Nanobody recognition of a KTSC domain-containing protein

The starting design was a 126-residue nanobody that lay across a strand, a helix and the adjoining loops of its target, a KTSC domain-containing protein. All structures and binding outcomes described here were computed, and none was checked by experiment.

Target sequence: MTLSSREIAAVDYDPNALRLEVELRKGGVYEILGVPETIYQTLITSQSPGTYYHLHIRKGGYRMTRLR

Starting nanobody: EVQLVESGGGLVQPGGSLRLSCAASGRSFSLYNLAWYRQAPGKGRELVAGISSRGRTNYADSVKGRFTISRDNAKNTLYLQMNSLRPEDTAVYYCVARNPNDPRTGRVLFDGPTYWGQGTLVTVSS

Predicted structure:
């Protein structure tokens, strides 16, 4: 049981563009393209969202671009 | 700031159906992303189904096609319709609220606590 994610501060998702935006607590906002909506939905309901992000999104082979 | 109370568990034969409810109290239910988790004896908690604040759903592979998650924001209630129940569905089922959307920006925030209900037992046995 987690009180908050220690790595992720916020996310935004556009299901029409399959675009995930992730803001990290250590700094940095990333755009991640091609993310299926099911992956996004699992992330936002995950008991361990930082772990899920690393295993299934960061290591998921999606194109990642730092926005700021 | 959110309290969750599950109901609707019970004993049911294989192939049967149950509908679980989760009544929420507190503010801003409609902003939360919700889920059902379950825990079978001797096992860890696992995600069963999730539903976003905007009504989008996701399911564990083991329940897809048999279970339906839904929410009624006017009644502050989360539901799980469970059909074609199997003995392996036996577990305590928990309602979970987490990661509310920011009403100003629409972004999902990961800053707050996860709220859990006390659980409701579902037993599938002949």
């Amino acid at each position: 049981m987690t009180l908050s994610s220690r790595e992720i501060a916020a996310v935004d998702y556009d299901p029409n563009a399959l675009r995930l935006e992730v803001e990290l607590r250590k700094g940095g906002v990333y755009e991640i393209l091609g993310v299926p909506e099911t992956i996004y939905q699992t992330l936002i309901t995950s008991q361990s969202p930082g772990t899920y992000y690393h295993l299934h999104i960061r290591k998921g082979g999606y194109r990642m671009t730092r926005l700021r | 700031e959110v309290q969750l109370v599950e109901s609707g568990g019970g004993l049911v034969q294989p192939g049967g159906s149950l509908r679980l409810s989760c009544a929420a109290s507190g503010r801003s239910f409609s902003l939360y992303n919700l889920a059902w988790y379950r825990q079978a004896p001797g096992k860890g908690r696992e995600l069963v189904a999730g539903i976003s604040s905007r009504g989008r759903t996701n399911y564990a592979d083991s329940v897809k096609g048999r279970f339906t998650i839904s929410r009624d924001n006017a009644k502050n209630t989360l539901y799980l319709q469970m059909n074609s129940l199997r003995p392996e569905d036996t577990a305590v089922y928990y309602c979970v609220a987490r990661n509310p959307n920011d009403p100003r920006t629409g972004r999902v925030l990961f800053d707050g606590p996860t709220y859990w209900g006390q659980g409701t037992l579902v037993t599938v046995s002949s």

In the binder's CDR3 loop, Val108 and Phe110 paired backbone to backbone with target strand residues Val11 and Ala9, while Arg107 and Asp111 formed salt bridges to target Glu23 and Arg25. Binder Asn33, Val108 and Phe110 gathered around Ile44 of the target helix, and CDR2 met target Glu37 and Gln41. From the framework, Tyr37 and Trp116 rested against target Gln47.

1. The first variant carried arginine in place of Asn58, a CDR2 residue that lay against target Gln41. Following this substitution, predicted binding was reduced. The variant could not be placed reliably on the target, perhaps because a long, charged side chain fitted poorly beside the helix.

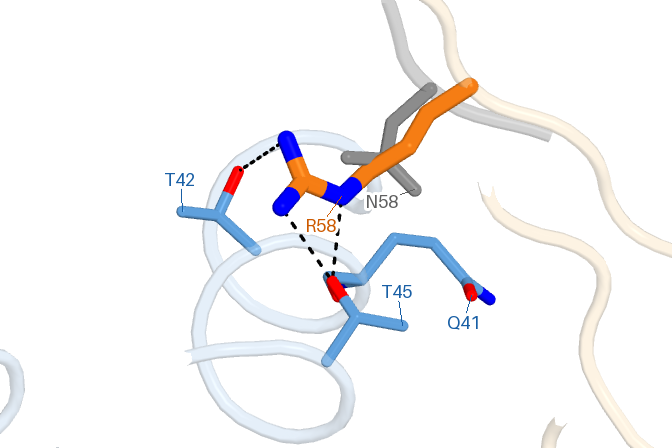
Arginine in place of Asn58, with the old side chain gray, the new one orange, and target Gln41, Thr42 and Thr45 blue. Each close-up shows one of several predicted models, with close polar atoms joined by dashes; some don't hold up in repeat predictions, and the text doesn't count them.

2. Histidine was tried in place of binder Arg107, which touched target Asp12 and formed the salt bridge to Glu23. The result was likely a poorer binder than the parent sequence, the best design up to that point. Its pose was uncertain, but a shorter, mostly neutral histidine would be unlikely to preserve the ion pair.

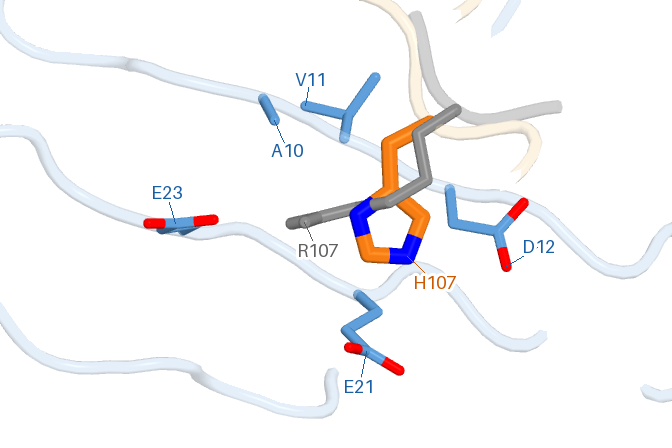
Histidine in place of Arg107, with target Asp12, Glu21 and Glu23.

3. Phenylalanine was put in place of binder Val108, which paired with the backbone of target Val11 and nestled against Val11 and Ile44. Relative to the parent sequence, this variant was predicted to bind worse. No dependable pose emerged, and the ring may have been too large for the space between strand and helix.

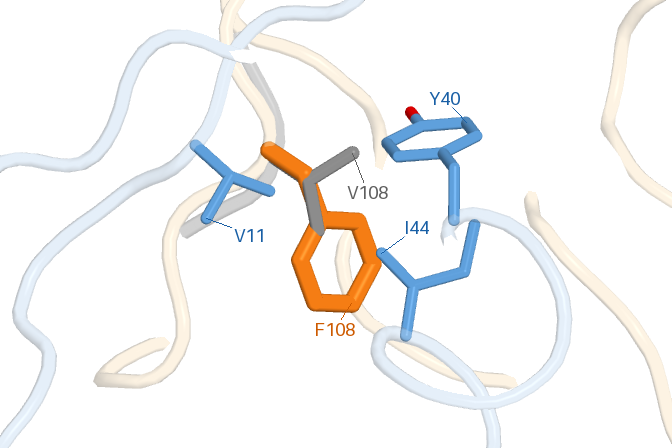
Phenylalanine in place of Val108, with target Val11, Tyr40 and Ile44.

4. Isoleucine in place of binder Val108 added a single methylene group to the side chain facing target Val11 and Ile44. The modelled complex was likely looser than that of the parent sequence. Its geometry was unresolved, but the result suggested little room for even modest enlargement.

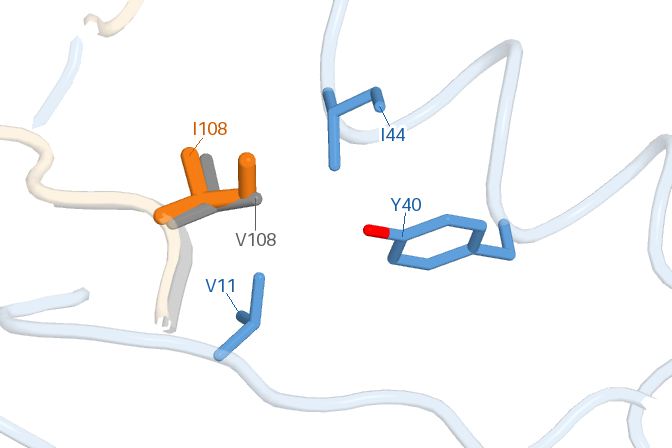
Isoleucine in place of Val108, with target Val11, Tyr40 and Ile44.

5. Tyrosine in place of binder Arg107 offered an aromatic ring where arginine had met target Asp12 and Glu23. With this substitution, computed binding was reduced. The new contacts could not be established, though loss of the positive charge beside these acidic residues was a plausible cause.

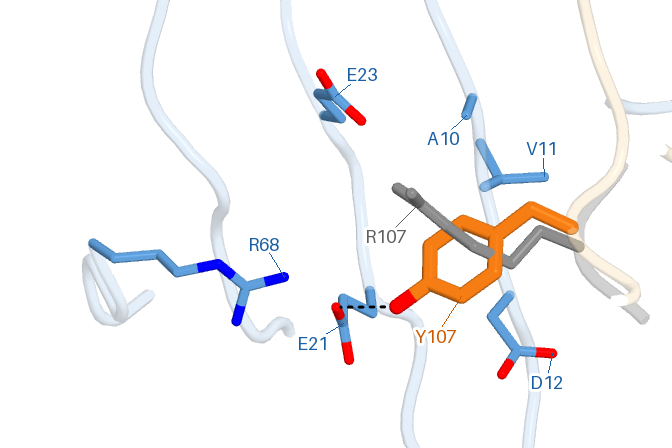
Tyrosine in place of Arg107, with target Asp12, Glu21, Glu23 and Arg68.

6. Aspartate was introduced in place of Asn99, a CDR3 residue hydrogen-bonded to the backbone of target Ile44. This was predicted to make a poorer binder than the parent sequence, and no trustworthy pose was found. Aspartate has the shape of asparagine but lacks its amide donor, so it probably could not satisfy a backbone carbonyl.

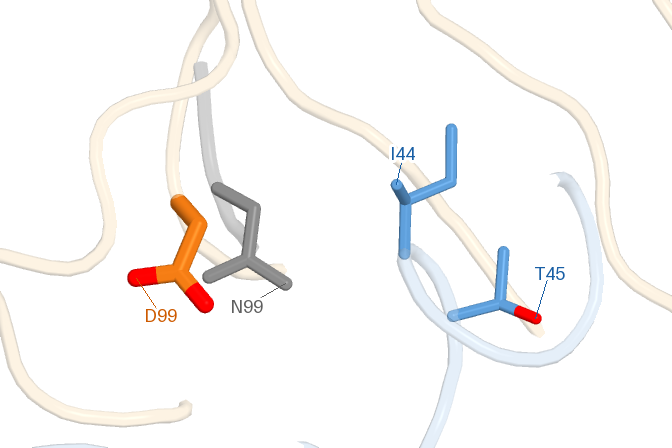
Aspartate in place of Asn99, with target Ile44 and Thr45.

7. Glycine in place of binder Arg107 removed the side chain that reached target Asp12 and Glu23. Compared with the parent sequence, the variant was expected to bind worse. Its placement was unsettled, but the outcome, like those for histidine and tyrosine, was consistent with a need for the salt bridge.

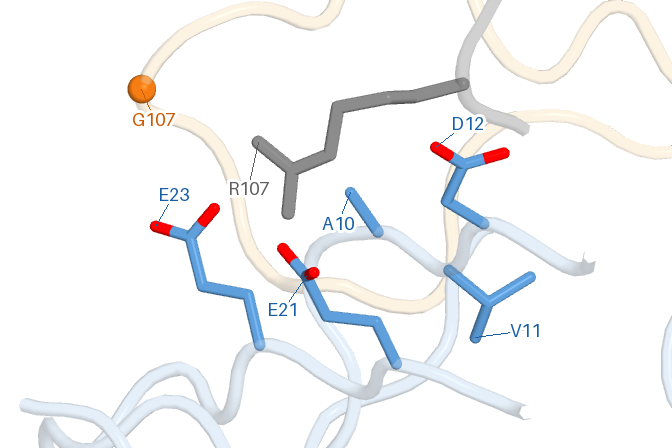
Glycine in place of Arg107, laid onto the earlier design's pose, with target Asp12, Glu21 and Glu23.

8. Serine was tried in place of Arg56, a CDR2 residue that lay against target Glu37 and Gln41 and formed an ion pair with the former. The complex was predicted to be about as tight as before, although its arrangement was uncertain. This salt bridge apparently brought little net benefit. The starting design remained the parent sequence.

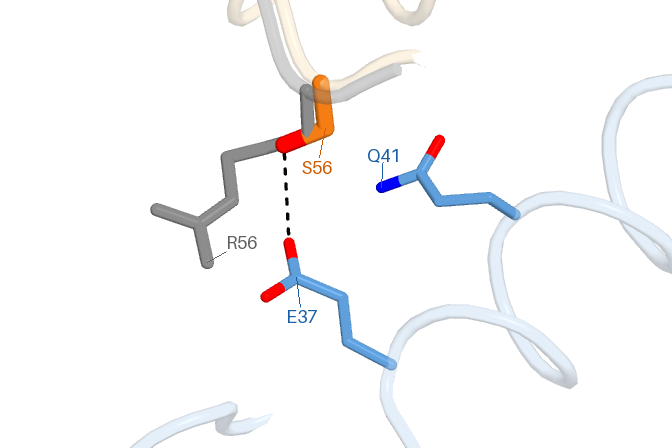
Serine in place of Arg56, with target Glu37 and Gln41.

9. Glycine in place of binder Arg56 left no side chain to meet target Glu37 and Gln41. Following this substitution, predicted binding was enhanced, and the variant became the parent sequence. Gly56 only grazed those residues, and binder Arg98 lost its contact with target Pro49, so the contacts did not explain the gain. Since serine had brought no advantage, the backbone freedom peculiar to glycine may have helped CDR2 settle.

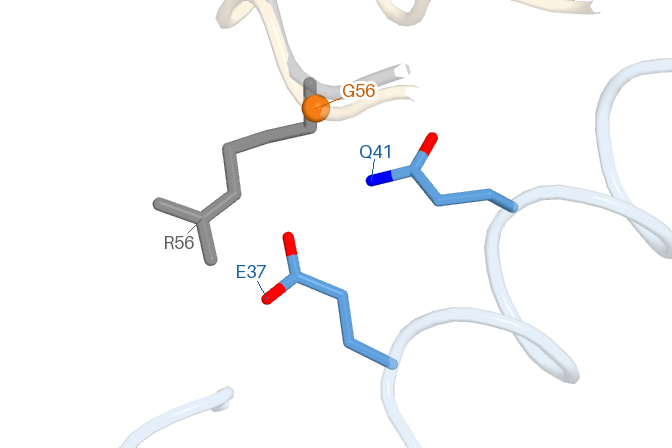
Glycine in place of Arg56, with target Glu37 and Gln41.

10. Glycine was next put in place of Ser52, a CDR2 residue in marginal contact with target Gln41 and Ile44. The predicted result was a far better binder, which was carried forward as the parent sequence. The Gly52 backbone hydrogen-bonded to target Gln41, and binder Arg98, Asn99 and Phe110 gained hydrogen bonds to target Ser4. Removing the side chain probably let CDR2 approach the helix more closely, with effects that spread to CDR3.

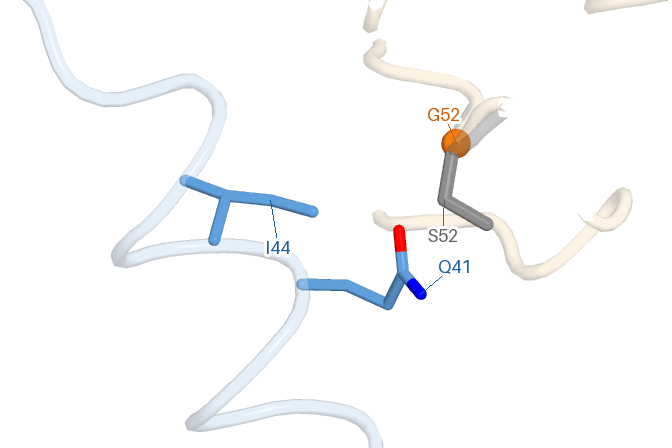
Glycine in place of Ser52, with target Gln41 and Ile44.

11. Alanine was introduced in place of Pro113, a CDR3 residue that now rested on target Thr2. Relative to the parent sequence, the variant was predicted to bind worse. Ala113 made no lasting target contact, and binder Arg98, Asn99 and Phe110 lost their hydrogen bonds to target Ser4. The rigid proline ring may have both supplied a contact and held the loop in shape.

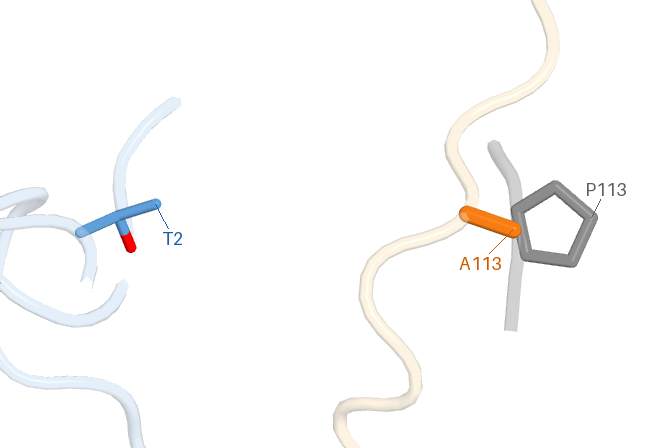
Alanine in place of Pro113, with target Thr2.

12. Isoleucine in place of binder Val108, beside target Val11 and Ile44, was examined again with both CDR2 glycines present. The modelled complex was likely far looser than that of the parent sequence. Ile108 kept the backbone pairing and the same neighbors, while binder Arg98 lost its hydrogen bond to the backbone of target Ser4. These contacts hardly explained so large a decline, though the extra bulk may have strained a close fit.

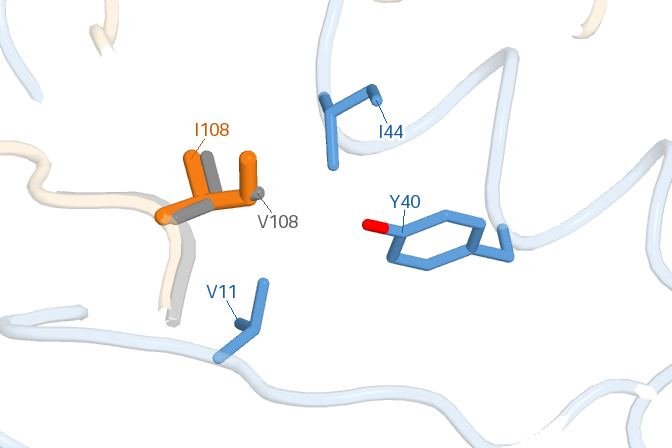
Isoleucine in place of Val108, with target Val11, Tyr40 and Ile44.

13. Lysine was put in place of Asn33, the CDR1 residue abutting target Ile44. After this substitution, predicted binding was greatly reduced. The binder had no well-defined position on the target, and a long, charged side chain was presumably hard to accommodate against the nonpolar isoleucine.

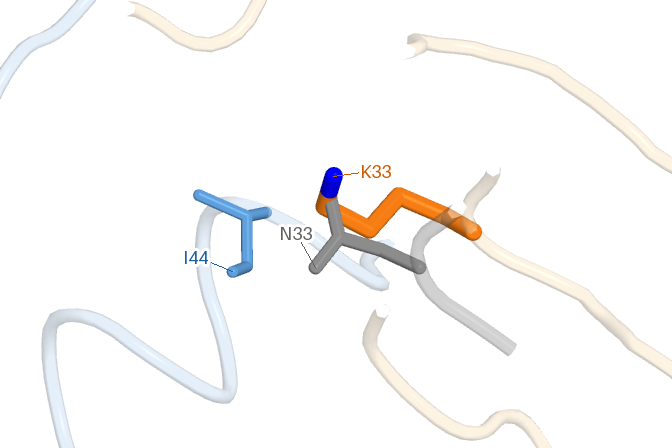
Lysine in place of Asn33, with target Ile44.

14. Phenylalanine in place of binder Arg107 exchanged the partner of target Asp12 and Glu23 for a nonpolar ring. This gave what was expected to be a far poorer binder than the parent sequence. No reliable pose was obtained, and the missing charge pair was again the simplest explanation.

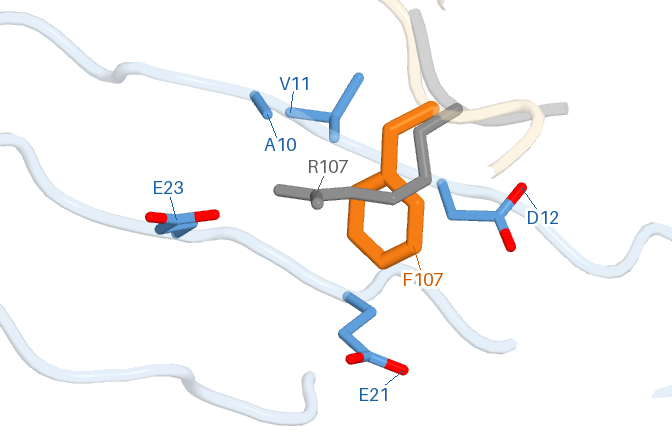
Phenylalanine in place of Arg107, with target Asp12, Glu21 and Glu23.

15. Leucine was tried in place of Arg98, a CDR3 residue hydrogen-bonded to the backbones of target Ser4 and Ser46. Relative to the parent sequence, the variant was predicted to bind better, and it became the new parent. Leu98 lay against target Thr45 and Ser46, and binder Asn99 gained a hydrogen bond to the Ser46 backbone. Binder Asn99 and Phe110 gave up their bonds to target Ser4, and Phe110 also left target Ser5. Compact packing at the end of the helix may have been worth more than the polar contacts near the target's amino terminus.

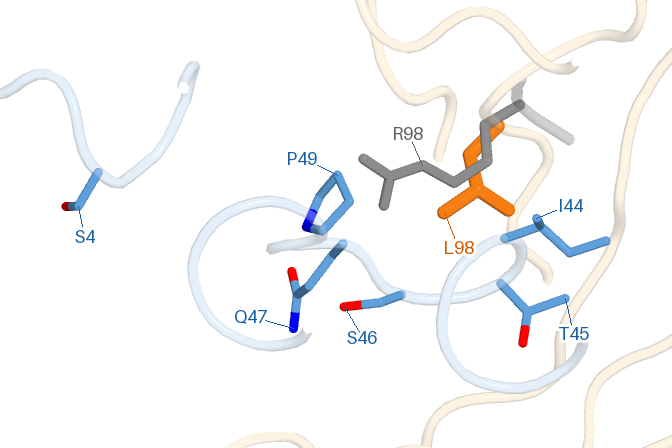
Leucine in place of Arg98, with target Ser4, Thr45, Ser46 and Pro49.

16. Serine was introduced in place of binder Asp111, which by this stage only brushed target Arg25. The complex was predicted to be no tighter or looser than that of the parent sequence, which was retained. Ser111 made similarly faint contact, suggesting that the charge here contributed little.

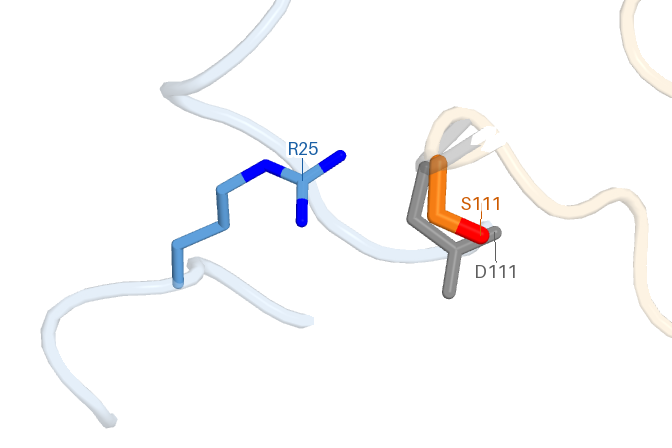
Serine in place of Asp111, with target Arg25.

The best design overall combined glycine in place of Ser52, glycine in place of Arg56 and leucine in place of Arg98. It was predicted to bind far better than the starting design, and its interface was modelled with confidence.

Final nanobody: EVQLVESGGGLVQPGGSLRLSCAASGRSFSLYNLAWYRQAPGKGRELVAGIGSRGGTNYADSVKGRFTISRDNAKNTLYLQMNSLRPEDTAVYYCVALNPNDPRTGRVLFDGPTYWGQGTLVTVSS

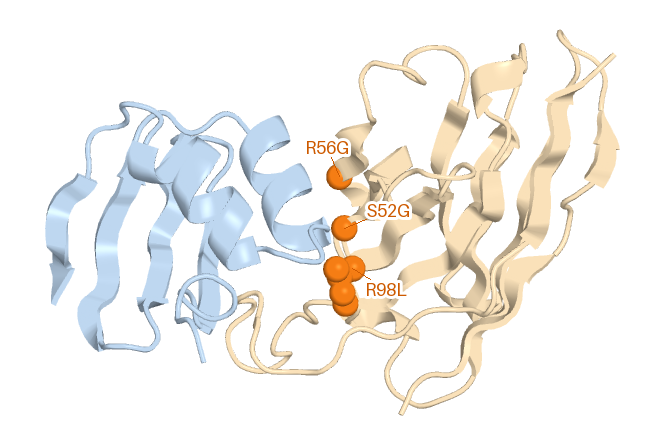
The whole final complex, with the target pale blue, the binder pale orange and the side chains that differ from the start as orange spheres.

Taken together, the predictions favored a binder whose CDR3 paired with the target strand at Ala9 and Val11 and covered target Ile44. On the binder, this called for valine at 108, arginine at 107 to meet target Glu23, and asparagine at 99 to bond with the backbone at the end of the helix. Binder Phe110 spread across the strand, Ile44 and Pro49 of the target, and framework Tyr37 and Trp116 held target Gln47, although these aromatic residues were never varied. Facing the helix, the preferred binder residues were glycine at 52 and 56 and leucine at 98, with proline retained at 113 farther along CDR3.

The predictions disfavored added bulk at binder position 108, neutral residues at 107, aspartate at 99, and long cationic side chains in place of the asparagines at 33 and 58. Of the starting salt bridges, only that of Arg107 appeared worth preserving, while the charges at 56 and 111 seemed dispensable.